Side-chain edits in a minibinder against a small CPxCG-related zinc finger protein

The target is a small CPxCG-related zinc finger protein from Haloferacaceae.

Target sequence: MTESYTCPQCGHTEDRPYRVRLIILTCPVCDENGQFLHTSFHSQLEAIPKDARPSGWEEMAVDEQMQYAIREGLIEIDLTGPMEE

Starting binder: SIIREFEEMMKYYKKKRSPLGRALYFIFSLYYFSIKRALKRGPDSEDVKREVREKAEDAYDIAFRIYLKWLALN

The predicted pose of the binder on its target:
Amino acid sequence: MTESYTCPQCGHTEDRPYRVRLIILTCPVCDENGQFLHTSFHSQLEAIPKDARPSGWEEMAVDEQMQYAIREGLIEIDLTGPMEE
Amino acid sequence: SIIREFEEMMKYYKKKRSPLGRALYFIFSLYYFSIKRALKRGPDSEDVKREVREKAEDAYDIAFRIYLKWLALN
């Protein structure tokens, strides 16, 4: 079983055999060390409607976007375990 | 490889001067050595491979929970 993780800068994906919410690695496309979100979280962030996004959303770092989305209830973080389907 | 990934994370967080960076370095280093010990028993064993995967998942899960707590404070 493999899980997909998406680079926040360029959308490059990496597969890993473990299921977690994000991993940290240097993207081979961007050459930047970044927080690769599990694709399900990446999809939820991209699905946030523009009218729910704060001013300056696109200038925010991914962790700032996640913090805002969590605080405002715009995405669901499953804290019961990353191992659930 | 998982060993190389953990080595890169440890290098990255070793350079950070924040309490978050120190906490993440500590977590990944503990699991790094645990994973190395498991691999010495038989890196090709399916049981060892599963154990290594579970340890990596544990490390990332703990690190993510610390990260969320840190964001709430800052």

All structures and binding effects described here were computed, not measured.

The first mutant changed D to N at binder position 61, in helix 3. By the model's reckoning, it bound about as well as the parent sequence. D61 had formed a salt bridge with target R21, which a neutral amide cannot do. The charge seemed dispensable, but the mutant's placement was too uncertain to say why. D61 stayed.

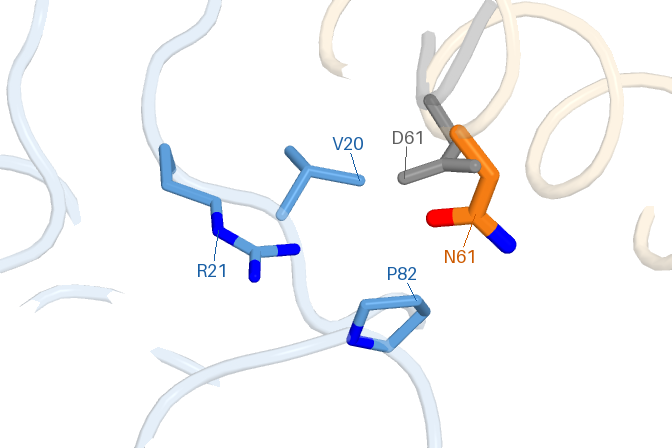
D to N at position 61 near target V20, R21 and P82, with the old side chain gray, the new one orange and target residues blue. Here and below, any dashes link polar atoms that lie close in one sampled model; only those that persist from model to model count as bonds in the text.

Changing E to D at position 5, in helix 1, appeared to boost predicted binding. The shorter acid kept both the salt bridge to target R16 and the hydrogen bond to Y18, while binder L71 gained packing on target R71. Perhaps aspartate made the same bonds with less flexibility to lose. This mutant became the parent sequence.

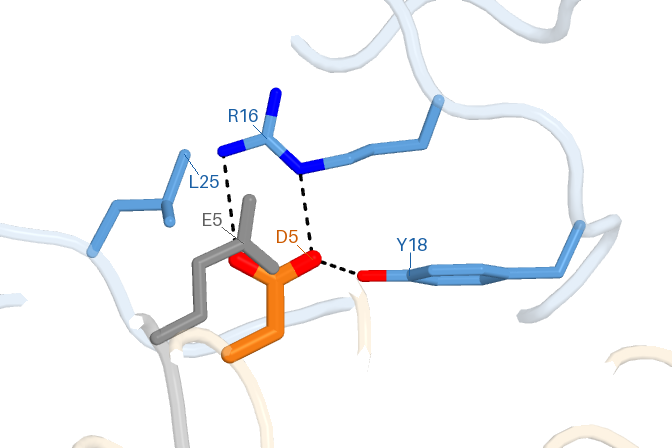
E to D at position 5, with target R16, Y18 and L25.

Introducing Y to K at position 67, in helix 3, greatly raised the computed affinity. The tyrosine had rested against target Q67, whereas the lysine formed a salt bridge with target D63 and a hydrogen bond to Q35. A flexible, positive side chain probably suited this polar pair better than a ring, even though binder L71 lost some packing. K67 was carried forward.

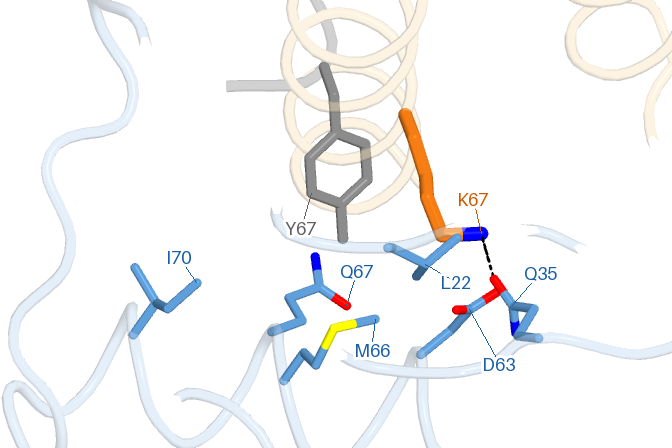
Y to K at position 67, with target L22, Q35, D63, M66, Q67 and I70.

The next mutant combined D to E at position 5, M to K at 9 and D to E at 61. It was predicted to bind far less strongly than the parent sequence and was dropped. No reliable placement emerged, but M9 had lain against target I24, a greasy neighbor that would plausibly disfavor a charge.

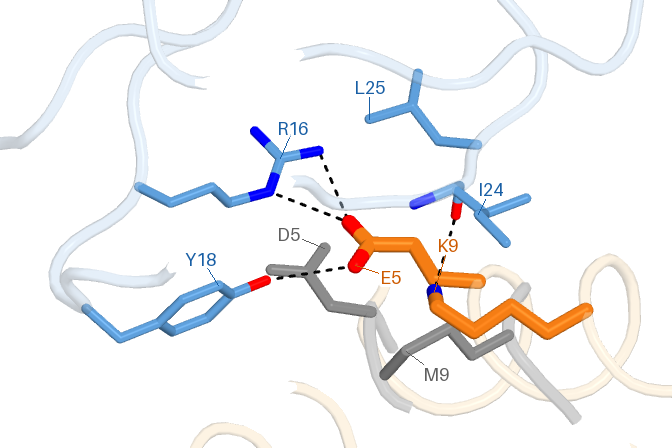
D to E at position 5 and M to K at 9, with target R16, Y18, I24 and L25.

With D to E at position 5, M to K at 9 and F to Y at 64 installed, the binder was expected to be far inferior. Its placement was again uncertain, and it too was dropped. F64 had packed against target R21, L22, F41 and I77, where a hydroxyl might be unwelcome. Since the starting binder had accommodated E5, the shared K9 was the likelier culprit in both mutants, though it was never tested alone.

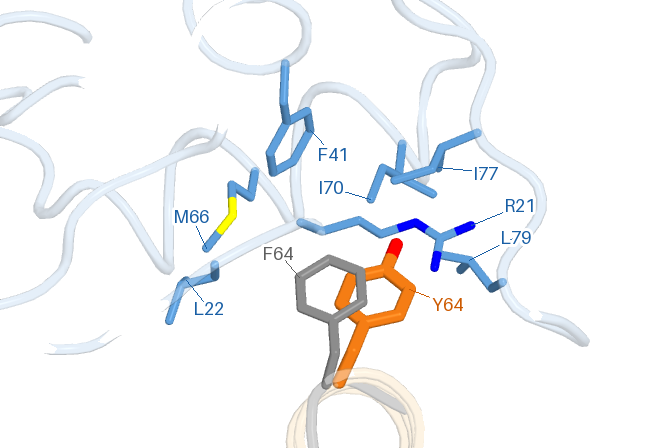
F to Y at position 64, overlaid on the earlier design's pose, with target R21, L22, F41, M66, I70, I77 and L79.

Changing M to N at position 9, R to M at 53 and Y to F at 60 gave a stronger binder in the calculations. N9 still touched target I24 and added a hydrogen bond to its backbone, as an amide can at an exposed strand edge. M53 contacted target P17 as well as Y18. F60 gave up a hydrogen bond to target Y18 but stayed against Y18, V20 and I23. All three edits were kept, with the credit unassigned.

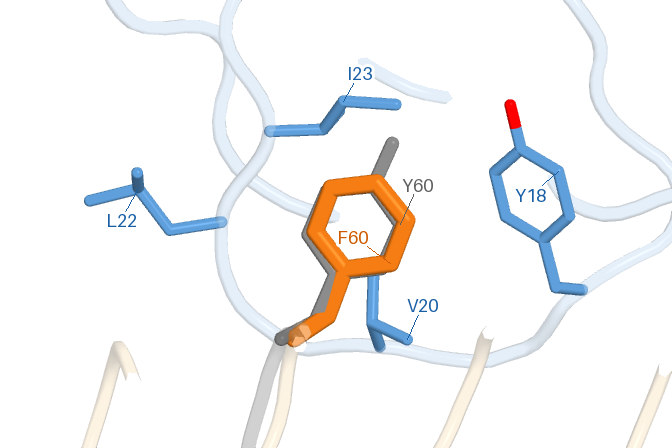
Y to F at position 60, with target Y18, V20, L22 and I23.

D to E at position 58 appeared neutral for predicted binding. Neither acid made lasting contact with the target, so the extra methylene presumably had nothing to act on. D58 stayed.

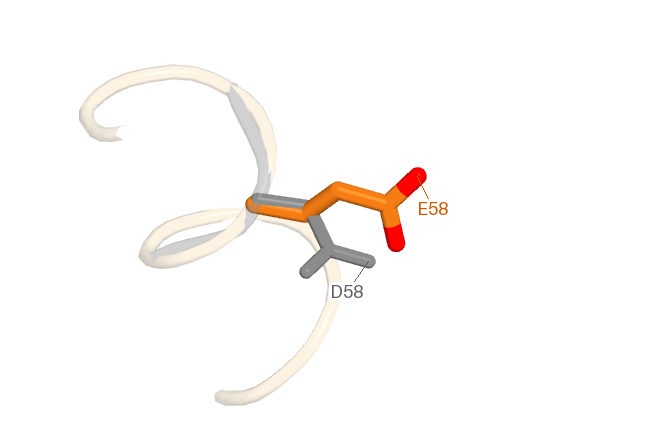
D to E at position 58, with no target residue close enough to draw.

Introducing M to R at position 53 left the modelled affinity about level. Arginine still lay against target Y18 and traded P17 for M1; either long side chain could apparently cover the ring. This suggested that positions 9 or 60 accounted for the earlier gain. M53 was retained.

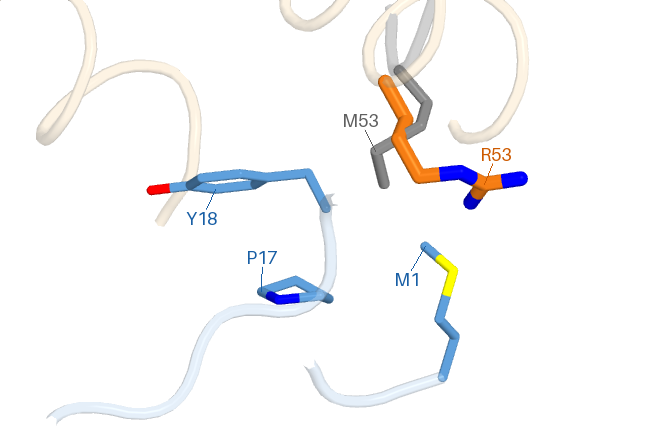
M to R at position 53, with target M1, P17 and Y18.

The mutant with N to M at position 9, E to L at 57 and F to S at 64 was predicted to bind much more weakly. M9 and L57 lost the hydrogen bonds to the backbones of target I24 and R19, respectively. S64 touched only V20, leaving the hydrophobic patch that phenylalanine had covered. Any of these losses could have mattered, and none of the edits was kept.

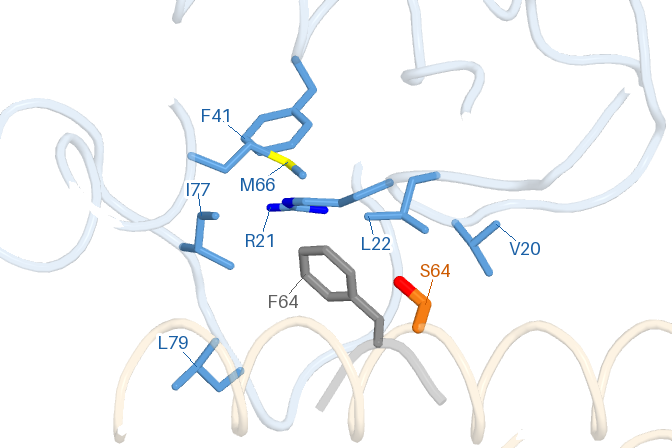
F to S at position 64, with target V20, R21, L22, F41, M66, I77 and L79.

With E to H at position 8, F to Y at 60 and N to K at 74, the binder came out far inferior in the prediction. E8 had hydrogen-bonded to target T26 and N33, while H8 only grazed T26. Y60 packed much as F60 had, and K74 lost the asparagine's faint contacts. The lost bonds were an obvious suspect, but the edits could not be separated, and all were discarded.

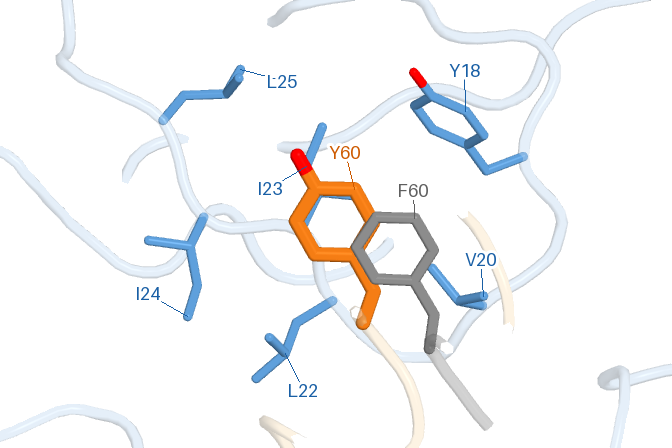
F to Y at position 60, with target Y18, V20, L22, I23, I24 and L25.

Changing E to G at position 57 gave a weaker binder by the model's reckoning. Glutamate had lain across target Y18 and V20 and hydrogen-bonded to the R19 backbone; glycine merely brushed V20. Losing that grip, perhaps along with some helix stability, likely explained the decline. E57 stayed.

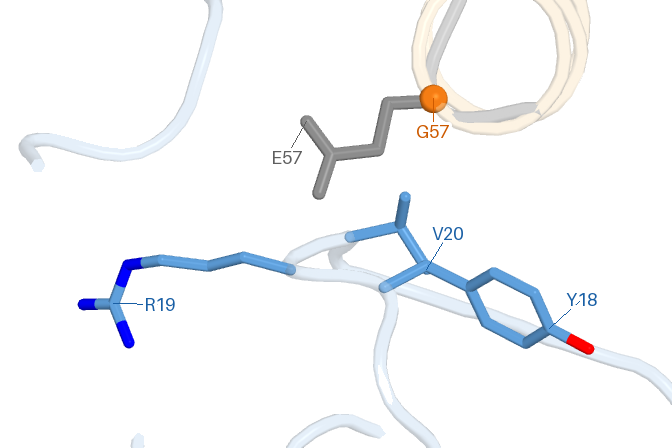
E to G at position 57, with target Y18, R19 and V20.

Together, E to D at position 8, L to I at 68 and K to R at 69 appeared to improve computed binding. I68 kept contact with target I70 and I77 and added L79, which R69 just reached. D8 lost the hydrogen bonds to target T26 and N33, so those were apparently not essential after all. Better hydrophobic fit at 68 was a plausible but unproven cause. This became the parent sequence.

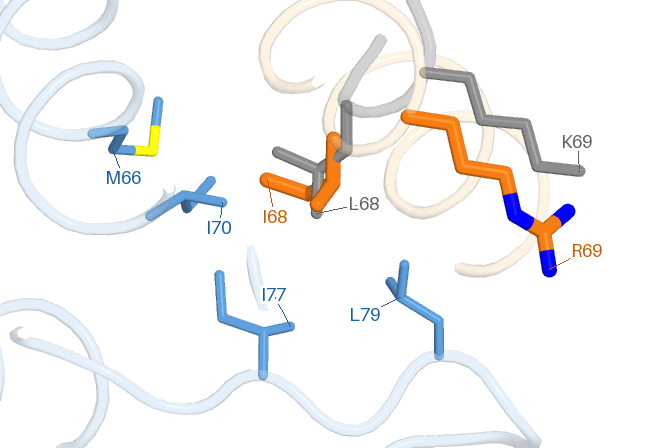
L to I at position 68 and K to R at 69, with target M66, I70, I77 and L79.

Introducing Y to A at position 12, Y to H at 13 and F to L at 60 sharply lowered the predicted affinity. A12 lost target I24, although H13 kept it and hydrogen-bonded to N33. The binder shifted, and L60, M53 and E57 all came away from target Y18. The larger rings may have been holding the helices in register, and they were retained.

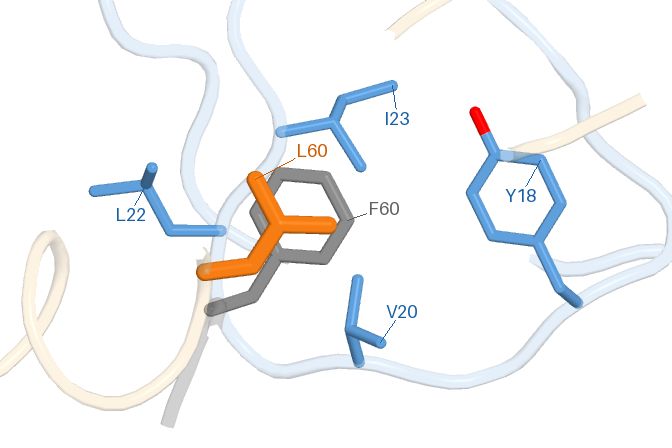
F to L at position 60, with target Y18, V20, L22 and I23.

The mutant with R to T at position 69 was predicted to bind about as strongly as the parent sequence. Both residues only skimmed target L79, suggesting that R69 had contributed little to the earlier gain. The edit was not adopted.

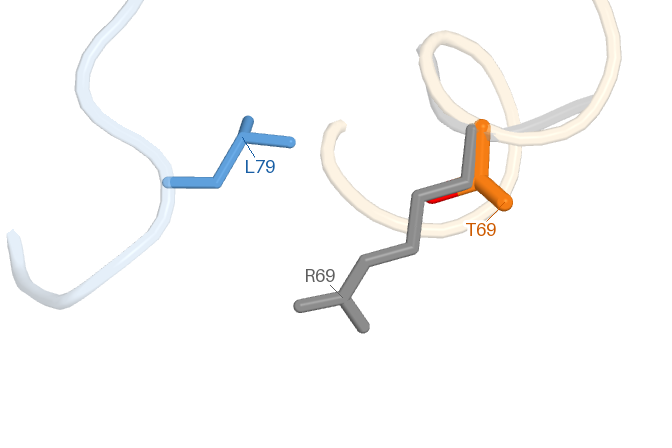
R to T at position 69, with target L79.

With D to E at position 5, D to Q at 61 and F to W at 64, the binder was expected to be much poorer. E5 kept its bonds to target R16 and Y18, Q61 loosened the contact with P82, and W64 added M66 to its neighbors. Binder I2, E57 and R65 each lost packing, so the bulkier ring or longer acid may have nudged the helices out of place. The mutant was set aside.

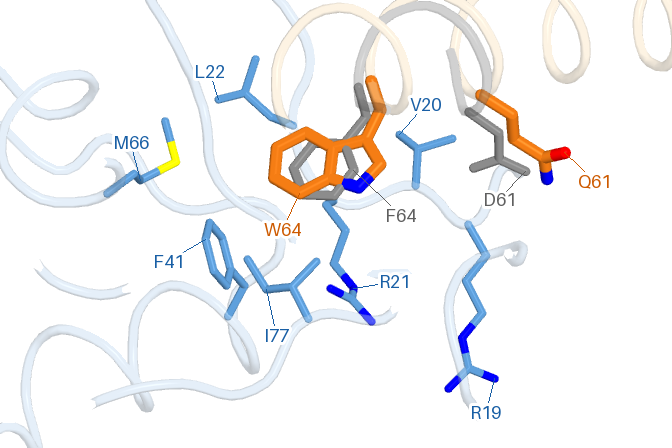
F to W at position 64 and D to Q at 61, with target R19, V20, R21, L22, F41, M66 and I77.

Changing Y to R at position 12, M to F at 53 and R to W at 69 gave a far weaker binder in the calculations. R12 left target I24 and N33 for G34 and a hydrogen bond to T26, while binder D5 lost packing on target R16. F53 kept its predecessor's contacts, and W69 made none that lasted. Since 53 and 69 had tolerated other edits, losing Y12 seemed the likeliest cause. The parent sequence stood.

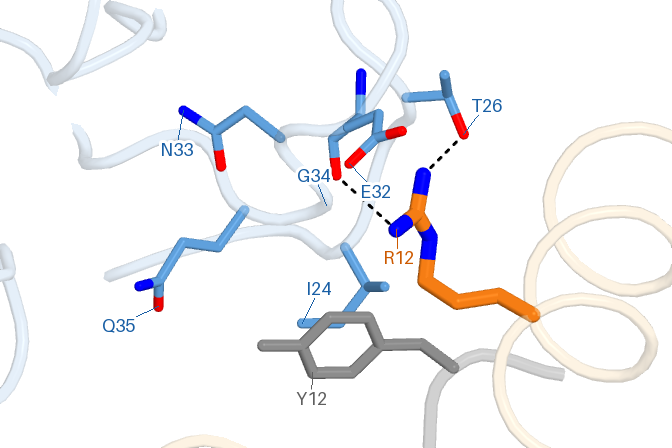
Y to R at position 12, with target I24, T26, E32, N33, G34 and Q35.

The best design, predicted to bind far better than the start and with a confidently modelled interface, carried D5, D8, N9, M53, F60, K67, I68 and R69.

Final binder: SIIRDFEDNMKYYKKKRSPLGRALYFIFSLYYFSIKRALKRGPDSEDVKREVMEKAEDAFDIAFRIKIRWLALN

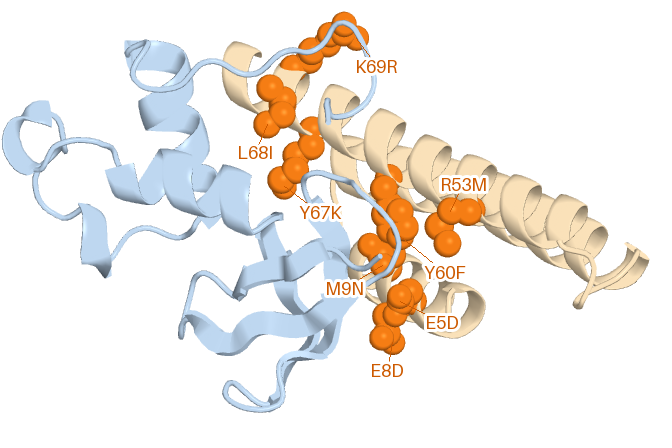
The final complex, with the target pale blue, the binder pale orange and side chains that differ from the start as orange spheres.

For this target, the predictions favored a hydrophobic stripe on helix 3 flanked by well-placed polar groups. The clearest evidence, from single edits, supported lysine at binder position 67 for target D63 and Q35, aspartate at 5 for R16 and Y18, and glutamate at 57 for the R19 backbone. Combined edits pointed to phenylalanine at 60 against target Y18, V20 and I23, phenylalanine at 64 against L22, F41 and I77, and isoleucine at 68 against I70, I77 and L79. On helix 1, they favored asparagine at 9 and tyrosines at 12 and 13, all around target I24.

Positions 53, 58, 61 and 69 each tolerated a substitution. The predictions argued against glycine at 57 and, less directly, against lysine at 9, replacing Y12, shrinking F60 or changing the size of F64.